The target is GDP-mannose pyrophosphatase from Sphingomonadales.

Target sequence: MEAHVAPWGDGGQWEFVKRARGIQAAVIVALTDLHELVLVEQYRAPLGCPCIELPAGLVGDETEGEDVFDSARRELFEETGFEAETWEAFGEFASSPGMVGEIFHLYRATRLTRTGPGGGVDNEGIVPHIVPVSQIPSFIESARARGCAIDTRLLIGLSLV

Starting binder sequence: DEKYLEILLASFVQVIAEYQDEGGDEAKEKLRRVYKQIAKKSGDPEVVEYVKNRLELILAIIR

The predicted pose of the binder on its target:
């Protein structure tokens, strides 16, 4: 199965992507100045267990005209309490091209400042984790022992740490 | 350096999509092949070390 990336800049292709926007997500690789990766843990009803993920959220479902970058900044802050001074965009990737046409936009965020508590809005039960990159394998092993699943987009994000 | 990062990302996205279909053992083998190709073609030891370190993190997590 191959990665799926929707074309841009073509009138007909652009219209197709606009109609599929409700399935677009922003996914953030957020690294502290101490080389720690910011992860989130949240219960996922379809899985029946908590899941370890990168901070992420759907684009444009709450705010008219909010672009992907603004969505990424908002989701990082809401879920983790971090703001970042530096952002790099790495383009669009298909999550599960054989099942759904979801596109995720991958960012790396650095020079982080924690300005809020995180955890999502209205007690959604999102738990931020700040994990030294060198300790990610042991962190994941421990999370699995607790019954957590691991989101595959986290694996893709590890190439950016 | 940015060019190798893009190649790495594209390769890992493809392999991880296949991981959902094929299972962890197949995905690990394909990731090792990607690393070997990059290491063989790159003349820059820093690029090779960069790729190796990220691959090791990913391989340690795939079951």
């Amino acid at each position: 199965m191959e990665a799926h990336v929707a074309p841009w800049g073509d009138g007909g292709q652009w219209e197709f992507v606009k109609r599929a926007r409700g399935i677009q997500a922003a996914v953030i690789v957020a690294l502290t100045d101490l080389h720690e990766l910011v992860l989130v843990e949240q219960y996922r009803a379809p899985l029946g267990c908590p899941c370890i993920e990168l901070p992420a959220g759907l684009v444009g479902d709450e705010t008219e005209g909010e672009d992907v970058f603004d969505s990424a900044r908002r989701e990082l802050f809401e879920e983790t309490g971090f703001e970042a001074e530096t952002w790099e965009a790495f383009g669009e990737f298909a999550s599960s091209p054989g099942m759904v046409g979801e596109i995720f936009h991958l960012y790396r965020a650095t020079r982080l400042t924690r300005t809020g508590p995180g955890g999502g809005v209205d007690n959604e039960g999102i738990v931020p984790h700040i994990v030294p990159v060198s300790q990610i394998p042991s962190f994941i092993e421990s999370a699995r022992a607790r019954g957590c699943a691991i989101d595959t987009r986290l694996l893709i994000g590890l190439s950016l740490v | 350096d940015e060019k190798y990062l893009e190649i790495l990302l594209a390769s890992f996205v493809q392999v991880i999509a296949e991981y959902q279909d094929e299972g962890g053992d197949e995905a690990k083998e394909k990731l090792r092949r990607v690393y070997k190709q990059i290491a063989k073609k790159s003349g820059d030891p820093e690029v090779v070390e960069y790729v190796k370190n990220r691959l090791e993190l990913i391989l340690a997590i795939i079951r």

Nothing here is measured: every structure and every effect on binding is a model's prediction.

Would the L8K, Y50L, I61M variant bind less well than the starting design?

Result: Yes, it is predicted to bind less well. In the starting binder, L8 rests against target S159, Y50 hydrogen-bonds to that serine's backbone, and I61 lies against target I140 and L155. Leucine cannot make the tyrosine's bond, but the variant has no reliable pose to show which substitution matters. The starting design remains the template, the best so far.

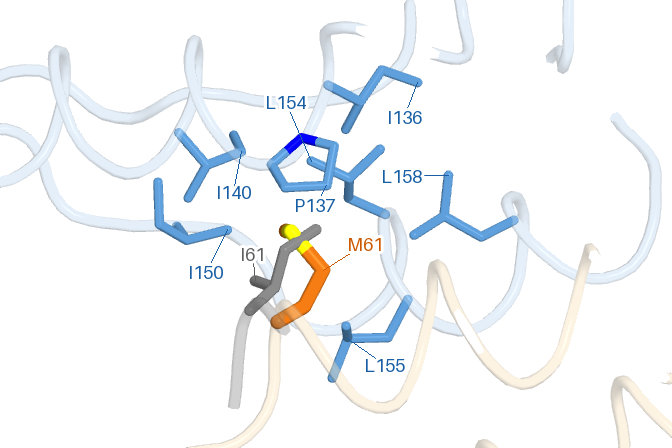
I61M near target P137, I140 and L155, with the old side chain gray, the new one orange and target residues blue. These views use one predicted model apiece and draw its polar contacts as dashes; the discussion ignores those that don't recur across predictions.

Is the L9A, Q20K variant a stronger or weaker binder than the template?

Result: Weaker, by prediction. Binder L9, in the first helix, fills a hydrophobic patch formed by target F90, F93, L106 and L160, while Q20 only grazes the target. Alanine probably leaves that patch underfilled, though the new pose is too uncertain to confirm it.

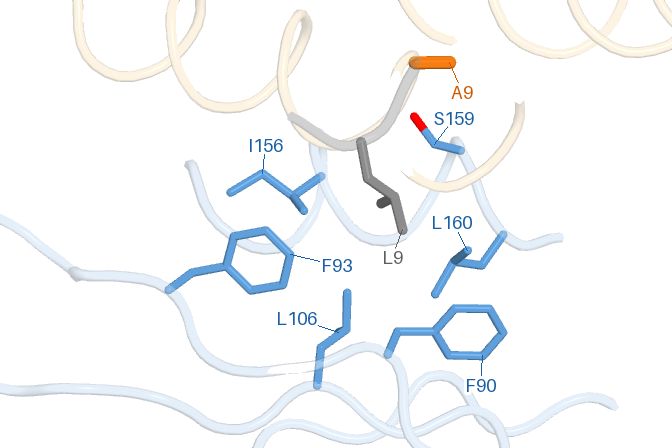
L9A beside target F90, F93, L106 and L160.

Is the combination of E2R, F12I and A17K likely to harm binding?

Result: No, it is likely beneficial, and becomes the template. Where binder E2 had no lasting contact, R2 lies along target F90 and hydrogen-bonds to the backbone of A89, a plausible gain from arginine's reach. I12 meets target S159 more lightly than F12 did, and K17 newly brushes target P97. The three share the credit.

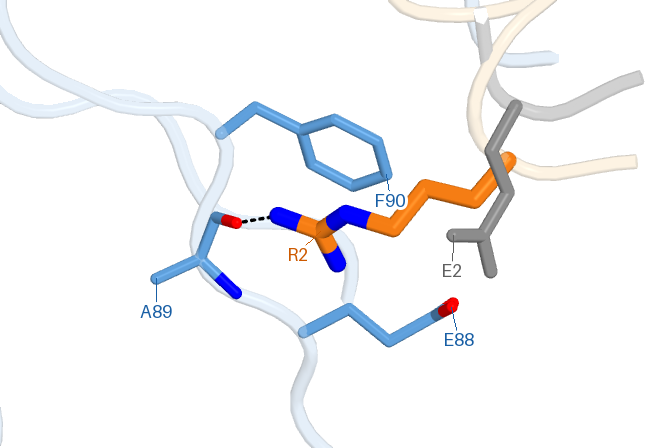
E2R beside target E88, A89 and F90.

Are L57F and I58N bad news for binding?

Result: Yes, the prediction is bad news. In the binder's third helix, F57 keeps target P137 and L158 and trades I136 for V133 and V161. N58 shifts from the isoleucine's partner, target L158, to L155. A polar amide among leucines may be the cost, though binder V13 also loses target I156.

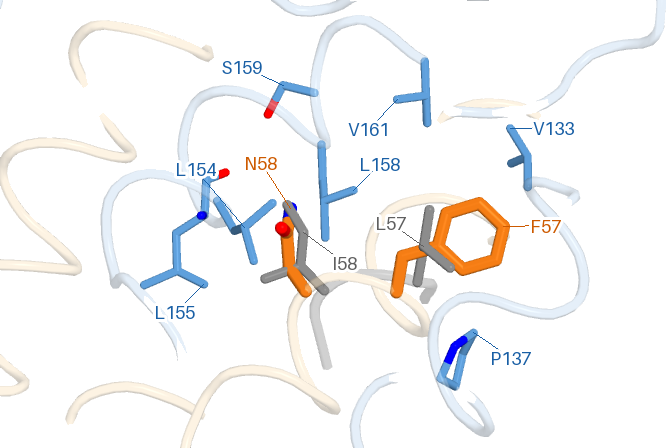
L57F and I58N near target V133, P137, L155 and L158.

Is the V13A, Q20K variant predicted to bind more strongly?

Result: Yes, it appears to, and both substitutions carry forward. Binder A13 touches target F93 and I156 just as valine did, so a methyl group seems enough here. K20 gives up the glutamine's faint contacts. The contacts do not explain the gain.

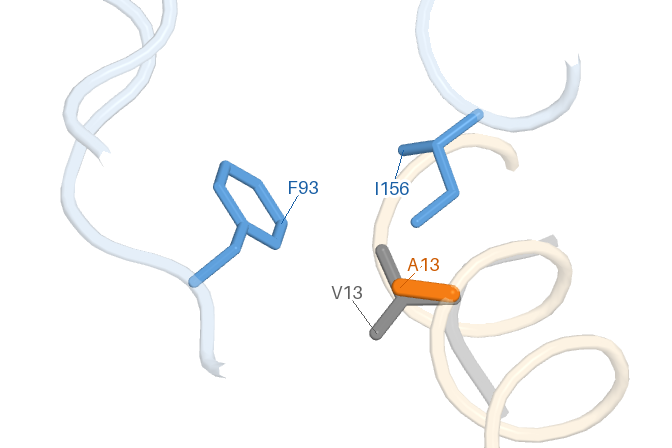
V13A beside target F93 and I156.

Does binding rise after K20R and I62F?

Result: No, predicted binding falls sharply. Binder R20 skims target S95, S96 and P97, where lysine made no steady contact. Near the binder's C-terminus, F62 presses on target L155, which isoleucine only grazed. These added contacts offer no clear reason for the drop.

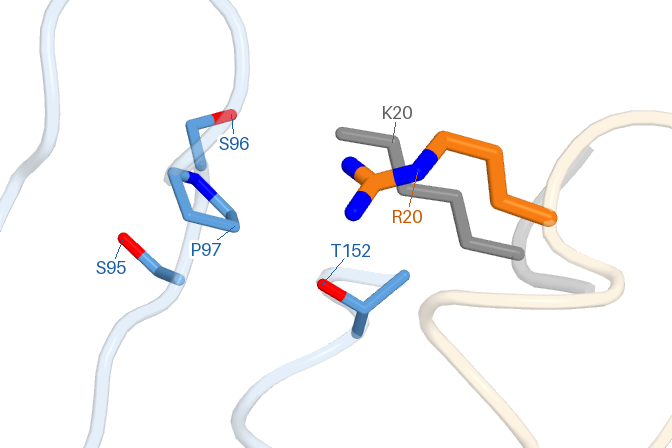
K20R near target S95, S96 and P97.

Would the I16V, E46D, R54N variant bind less well than the template?

Result: Yes, far less well in the model. Binder R54 lay along target S159 and V161 and hydrogen-bonded to the V161 backbone. The shorter N54 bonds to the L158 backbone instead and loses that packing, a plausible cost. V16 keeps target L155 and I156 and adds T152, while binder position 46 stays off the interface.

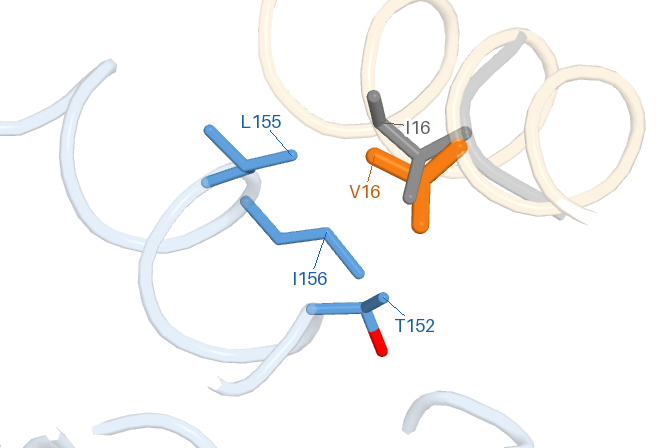
I16V beside target T152, L155 and I156.

Is the A13E, K20L variant stronger or weaker than the template?

Result: Weaker, the model predicts. Binder E13 keeps target F93 and I156 and adds a hydrogen bond to the A94 backbone, while L20 just reaches target S96. Burying a charge between hydrophobic side chains may cost more than the bond returns.

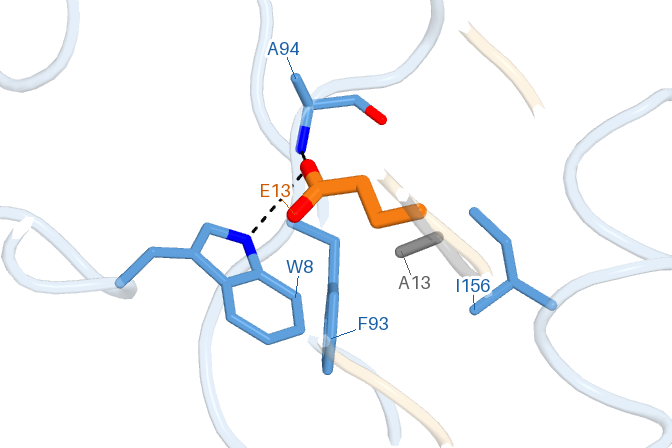
A13E among target F93, A94 and I156.

Are L5A and K36E likely to be harmful?

Result: No, they are likely beneficial, and both join the template. Binder L5 sat against target F90 and L160, which alanine touches only lightly. Binder E6 now meets F90, and Y19 meets target T152, so the smaller residue may let the helix settle differently. E36, in the binder's second helix, is off the interface like the lysine before it, but may still contribute.

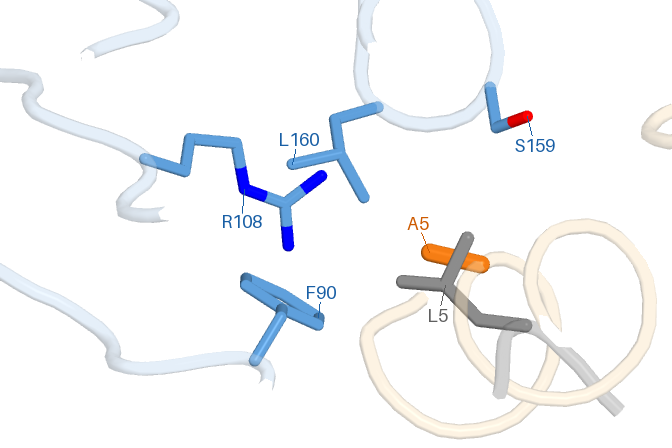
L5A near target F90, R108, S159 and L160.

Do L8V and L57Y spell bad news for the binder?

Result: Yes, very bad news for predicted binding. Binder L8 leaned on target S159, and L57 on target P137. Valine is shorter and less suited to a helix, while tyrosine brings bulk and a hydroxyl to a nonpolar contact. The model cannot place this variant with confidence, so both explanations are tentative.

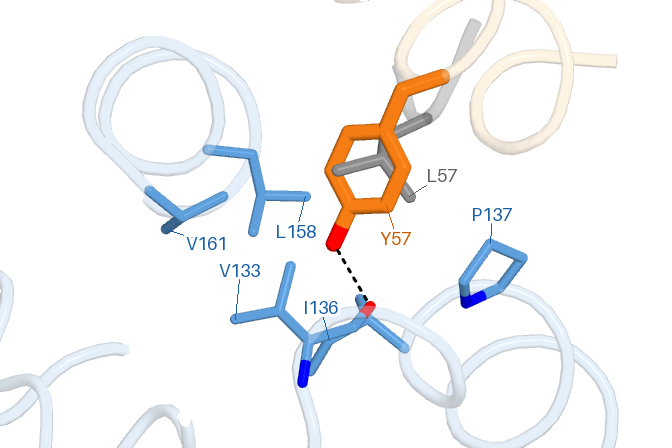
L57Y near target V133, P137 and L158.

Is the R2F, A5R, I58M variant predicted to bind more strongly?

Result: No, it appears to bind more weakly. F2 loses all that binder R2 offered in this template: a salt bridge to target E88, the A89 backbone bond and contact with F90. R5 reaches target F90 and L160 but puts a positive charge near target R108. M58 adds target L155 and S159 to L158, evidently not enough to compensate.

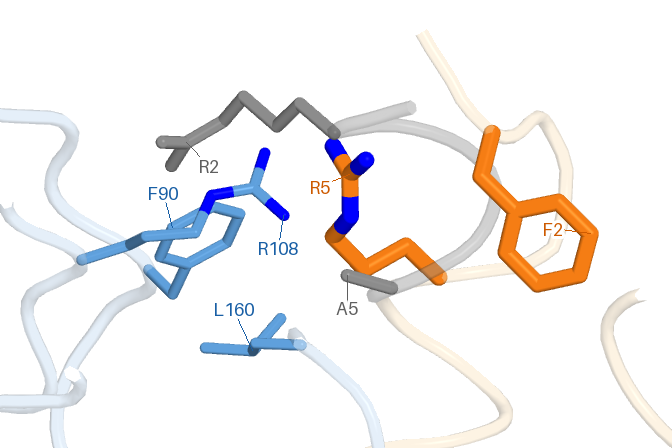
A5R and R2F near target F90, R108 and L160, with the old binder laid onto the new pose.

Does binding rise after E6L, Q37R and K52R?

Result: Yes, predicted binding rises, and this becomes the template. Binder L6 lies against target F90 as glutamate did, but a hydrocarbon side chain should suit the aromatic ring better. Binder positions 37 and 52 have no steady target contact before or after. That points to E6L without isolating it.

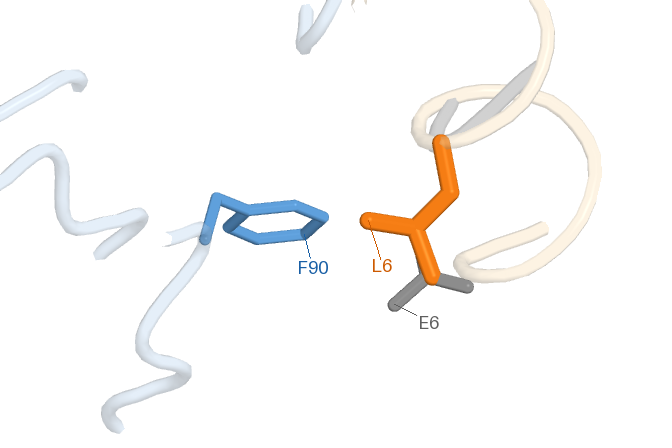
E6L beside target F90.

Would the L8A, L9A, I16V variant bind less well than the template?

Result: Yes, it is expected to bind far less well. Binder L9 spanned target F90, F93, L106, S159 and L160, and A9 retains only F93. A8 loosens its hold on target S159, while V16 keeps its partners and adds T152. Shortening two neighboring leucines probably hollows out the interface.

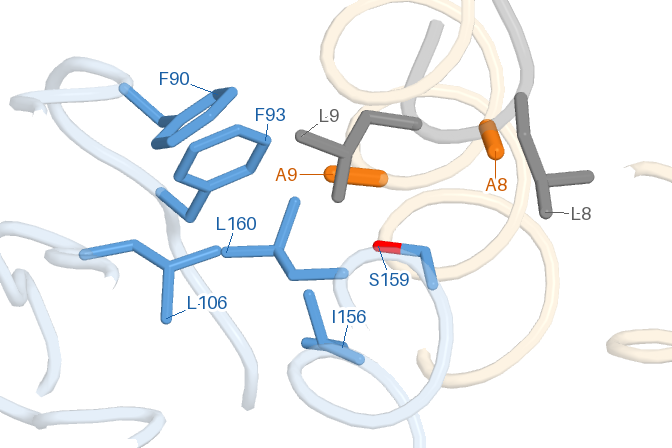
L9A and L8A near target F90, F93, L106, S159 and L160.

Is the L9A, I16V, V34A variant a stronger or weaker binder?

Result: Much weaker, by prediction. Even with binder L8 intact, A9 again holds only target F93. V16 trades target I156 for T152, and binder Y19 loses target T152 and L155. Binder position 34 stays clear of the target, so any effect of V34A is presumably indirect.

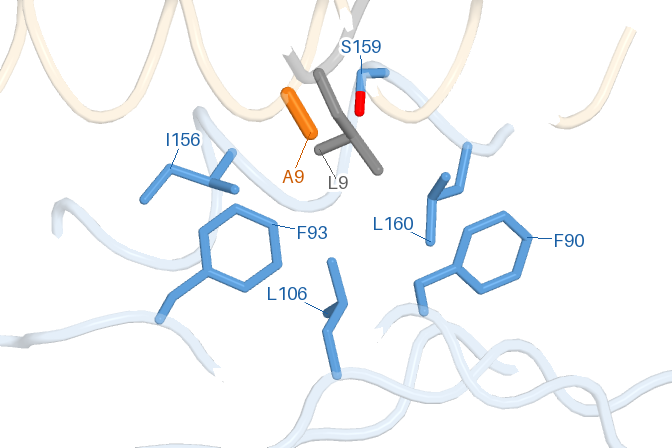
L9A among target F90, F93, L106 and I156.

Is L9A with G24A likely to be harmful?

Result: Yes, likely harmful. Binder position 24 makes no steady target contact as glycine or alanine, so this is the clearest look at position 9. A9 keeps only target F93, and binder Y19 again loses its partners. Binder I12 and A13 gain target I156, apparently without replacing the leucine's packing.

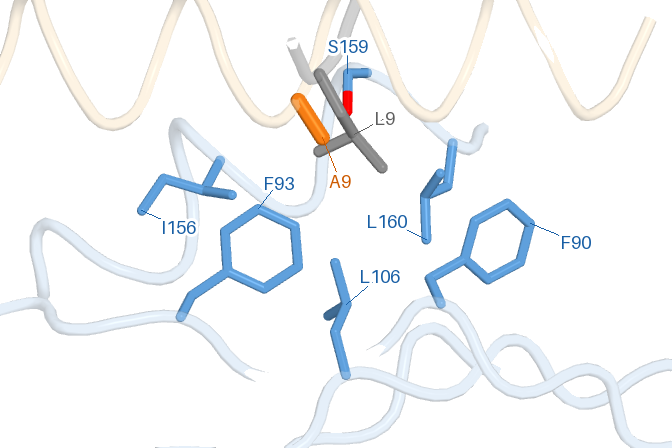
L9A facing target F90, F93, L106 and L160.

Are R2F, Y50S and R63Q bad news for binding?

Result: Yes, the model predicts a large loss. Binder F2 touches target F90 but cannot hydrogen-bond to A89, and S50 loses the tyrosine's bond to the target S159 backbone. Binder L9 also slips off target F90 and L160. Q63 stays against target R144 without arginine's like charge, but any relief seems outweighed.

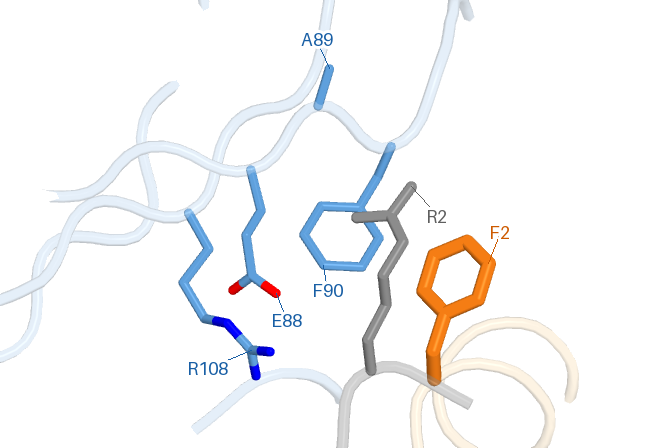
R2F near target E88, A89, F90 and R108.

Is the L9A, A10E, I16V variant predicted to bind more strongly?

Result: No, it appears comparable, and the template stays. Binder A9 again keeps only target F93, and V16 holds target L155 and I156 and adds T152. E10, however, reaches F93, which A10 did not. The other variants pairing L9A with I16V fare far worse, so E10 may compensate, though their third substitutions also differ.

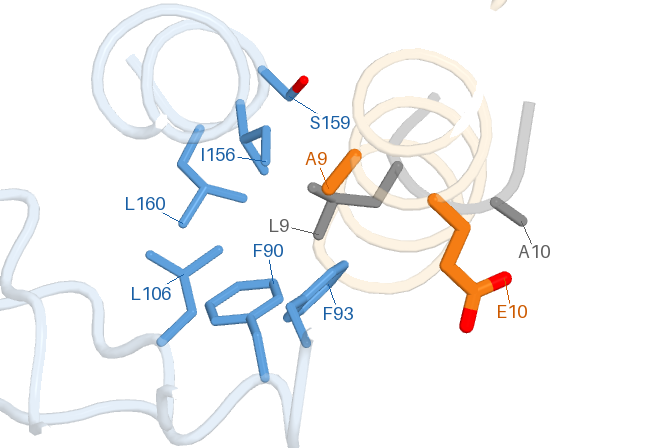
L9A and A10E near target F90, F93 and L106.

Does binding rise after L9Q, Y19Q and A60L?

Result: No, predicted binding drops steeply. Glutamine replaces binder L9 at the hydrophobic patch and Y19 against target T152 and L155. Leucine adds bulk where binder A60 met target P137. Poorer packing or crowding could be responsible, but no dependable pose emerges to tell them apart.

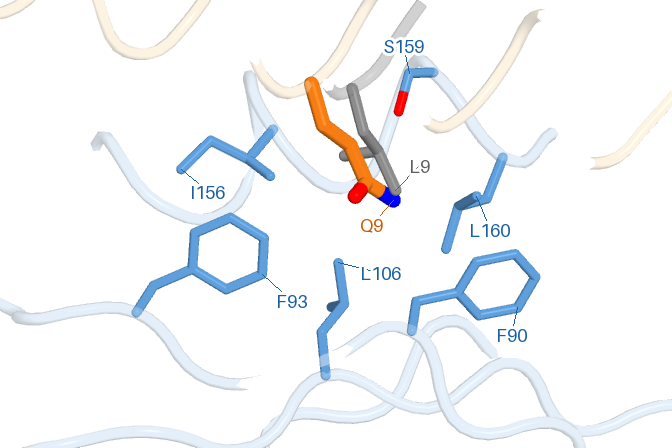
L9Q beside target F90, F93, L106 and L160.

The best design overall is the template established by E6L, Q37R and K52R, which also carries E2R, L5A, F12I, V13A, A17K, Q20K and K36E. It is predicted to bind far better than the starting design, with a confidently modelled interface.

Final binder sequence: DRKYALILLASIAQVIKEYKDEGGDEAKEKLRRVYERIAKKSGDPEVVEYVRNRLELILAIIR

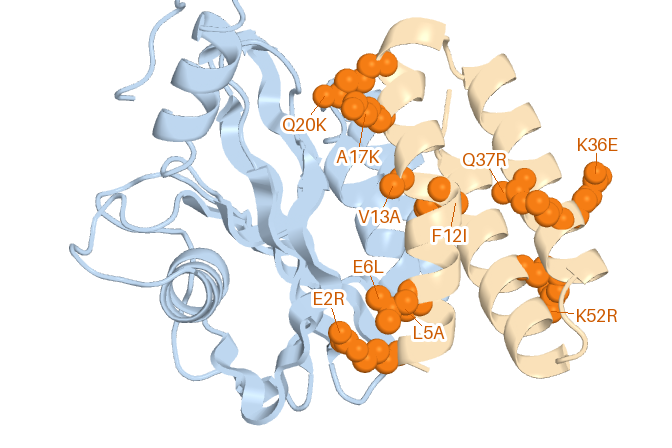
The final complex, with the target pale blue, the binder pale orange and side chains that differ from the start as orange spheres.

The predictions favor a binder whose first helix covers the target's hydrophobic strand residues F90, F93 and L106. Leucine at binder position 9 is central: variants with alanine or glutamine there fare worse, except for one tie that includes A10E. Around it, the favored pattern is leucine at 6 and 8, small residues at 5 and 13, and arginine at 2 to reach the target A89 backbone. Binder I16 and Y19 cover target L155 and its neighbors.

In the binder's third helix, the predictions favor keeping Y50 and R54, long enough to hydrogen-bond to the backbone of target S159 and V161. Aliphatic residues at binder positions 57, 58, 60 and 61 suit target P137, I140, L155 and L158.

The changes to avoid appear to be charge at binder position 13, positive charge near target R108, aromatics at binder positions 2 and 57, and polar residues at 9 and 58. Because substitutions always come in groups, each of these preferences is an inference, and extra contacts alone do not guarantee better predicted binding.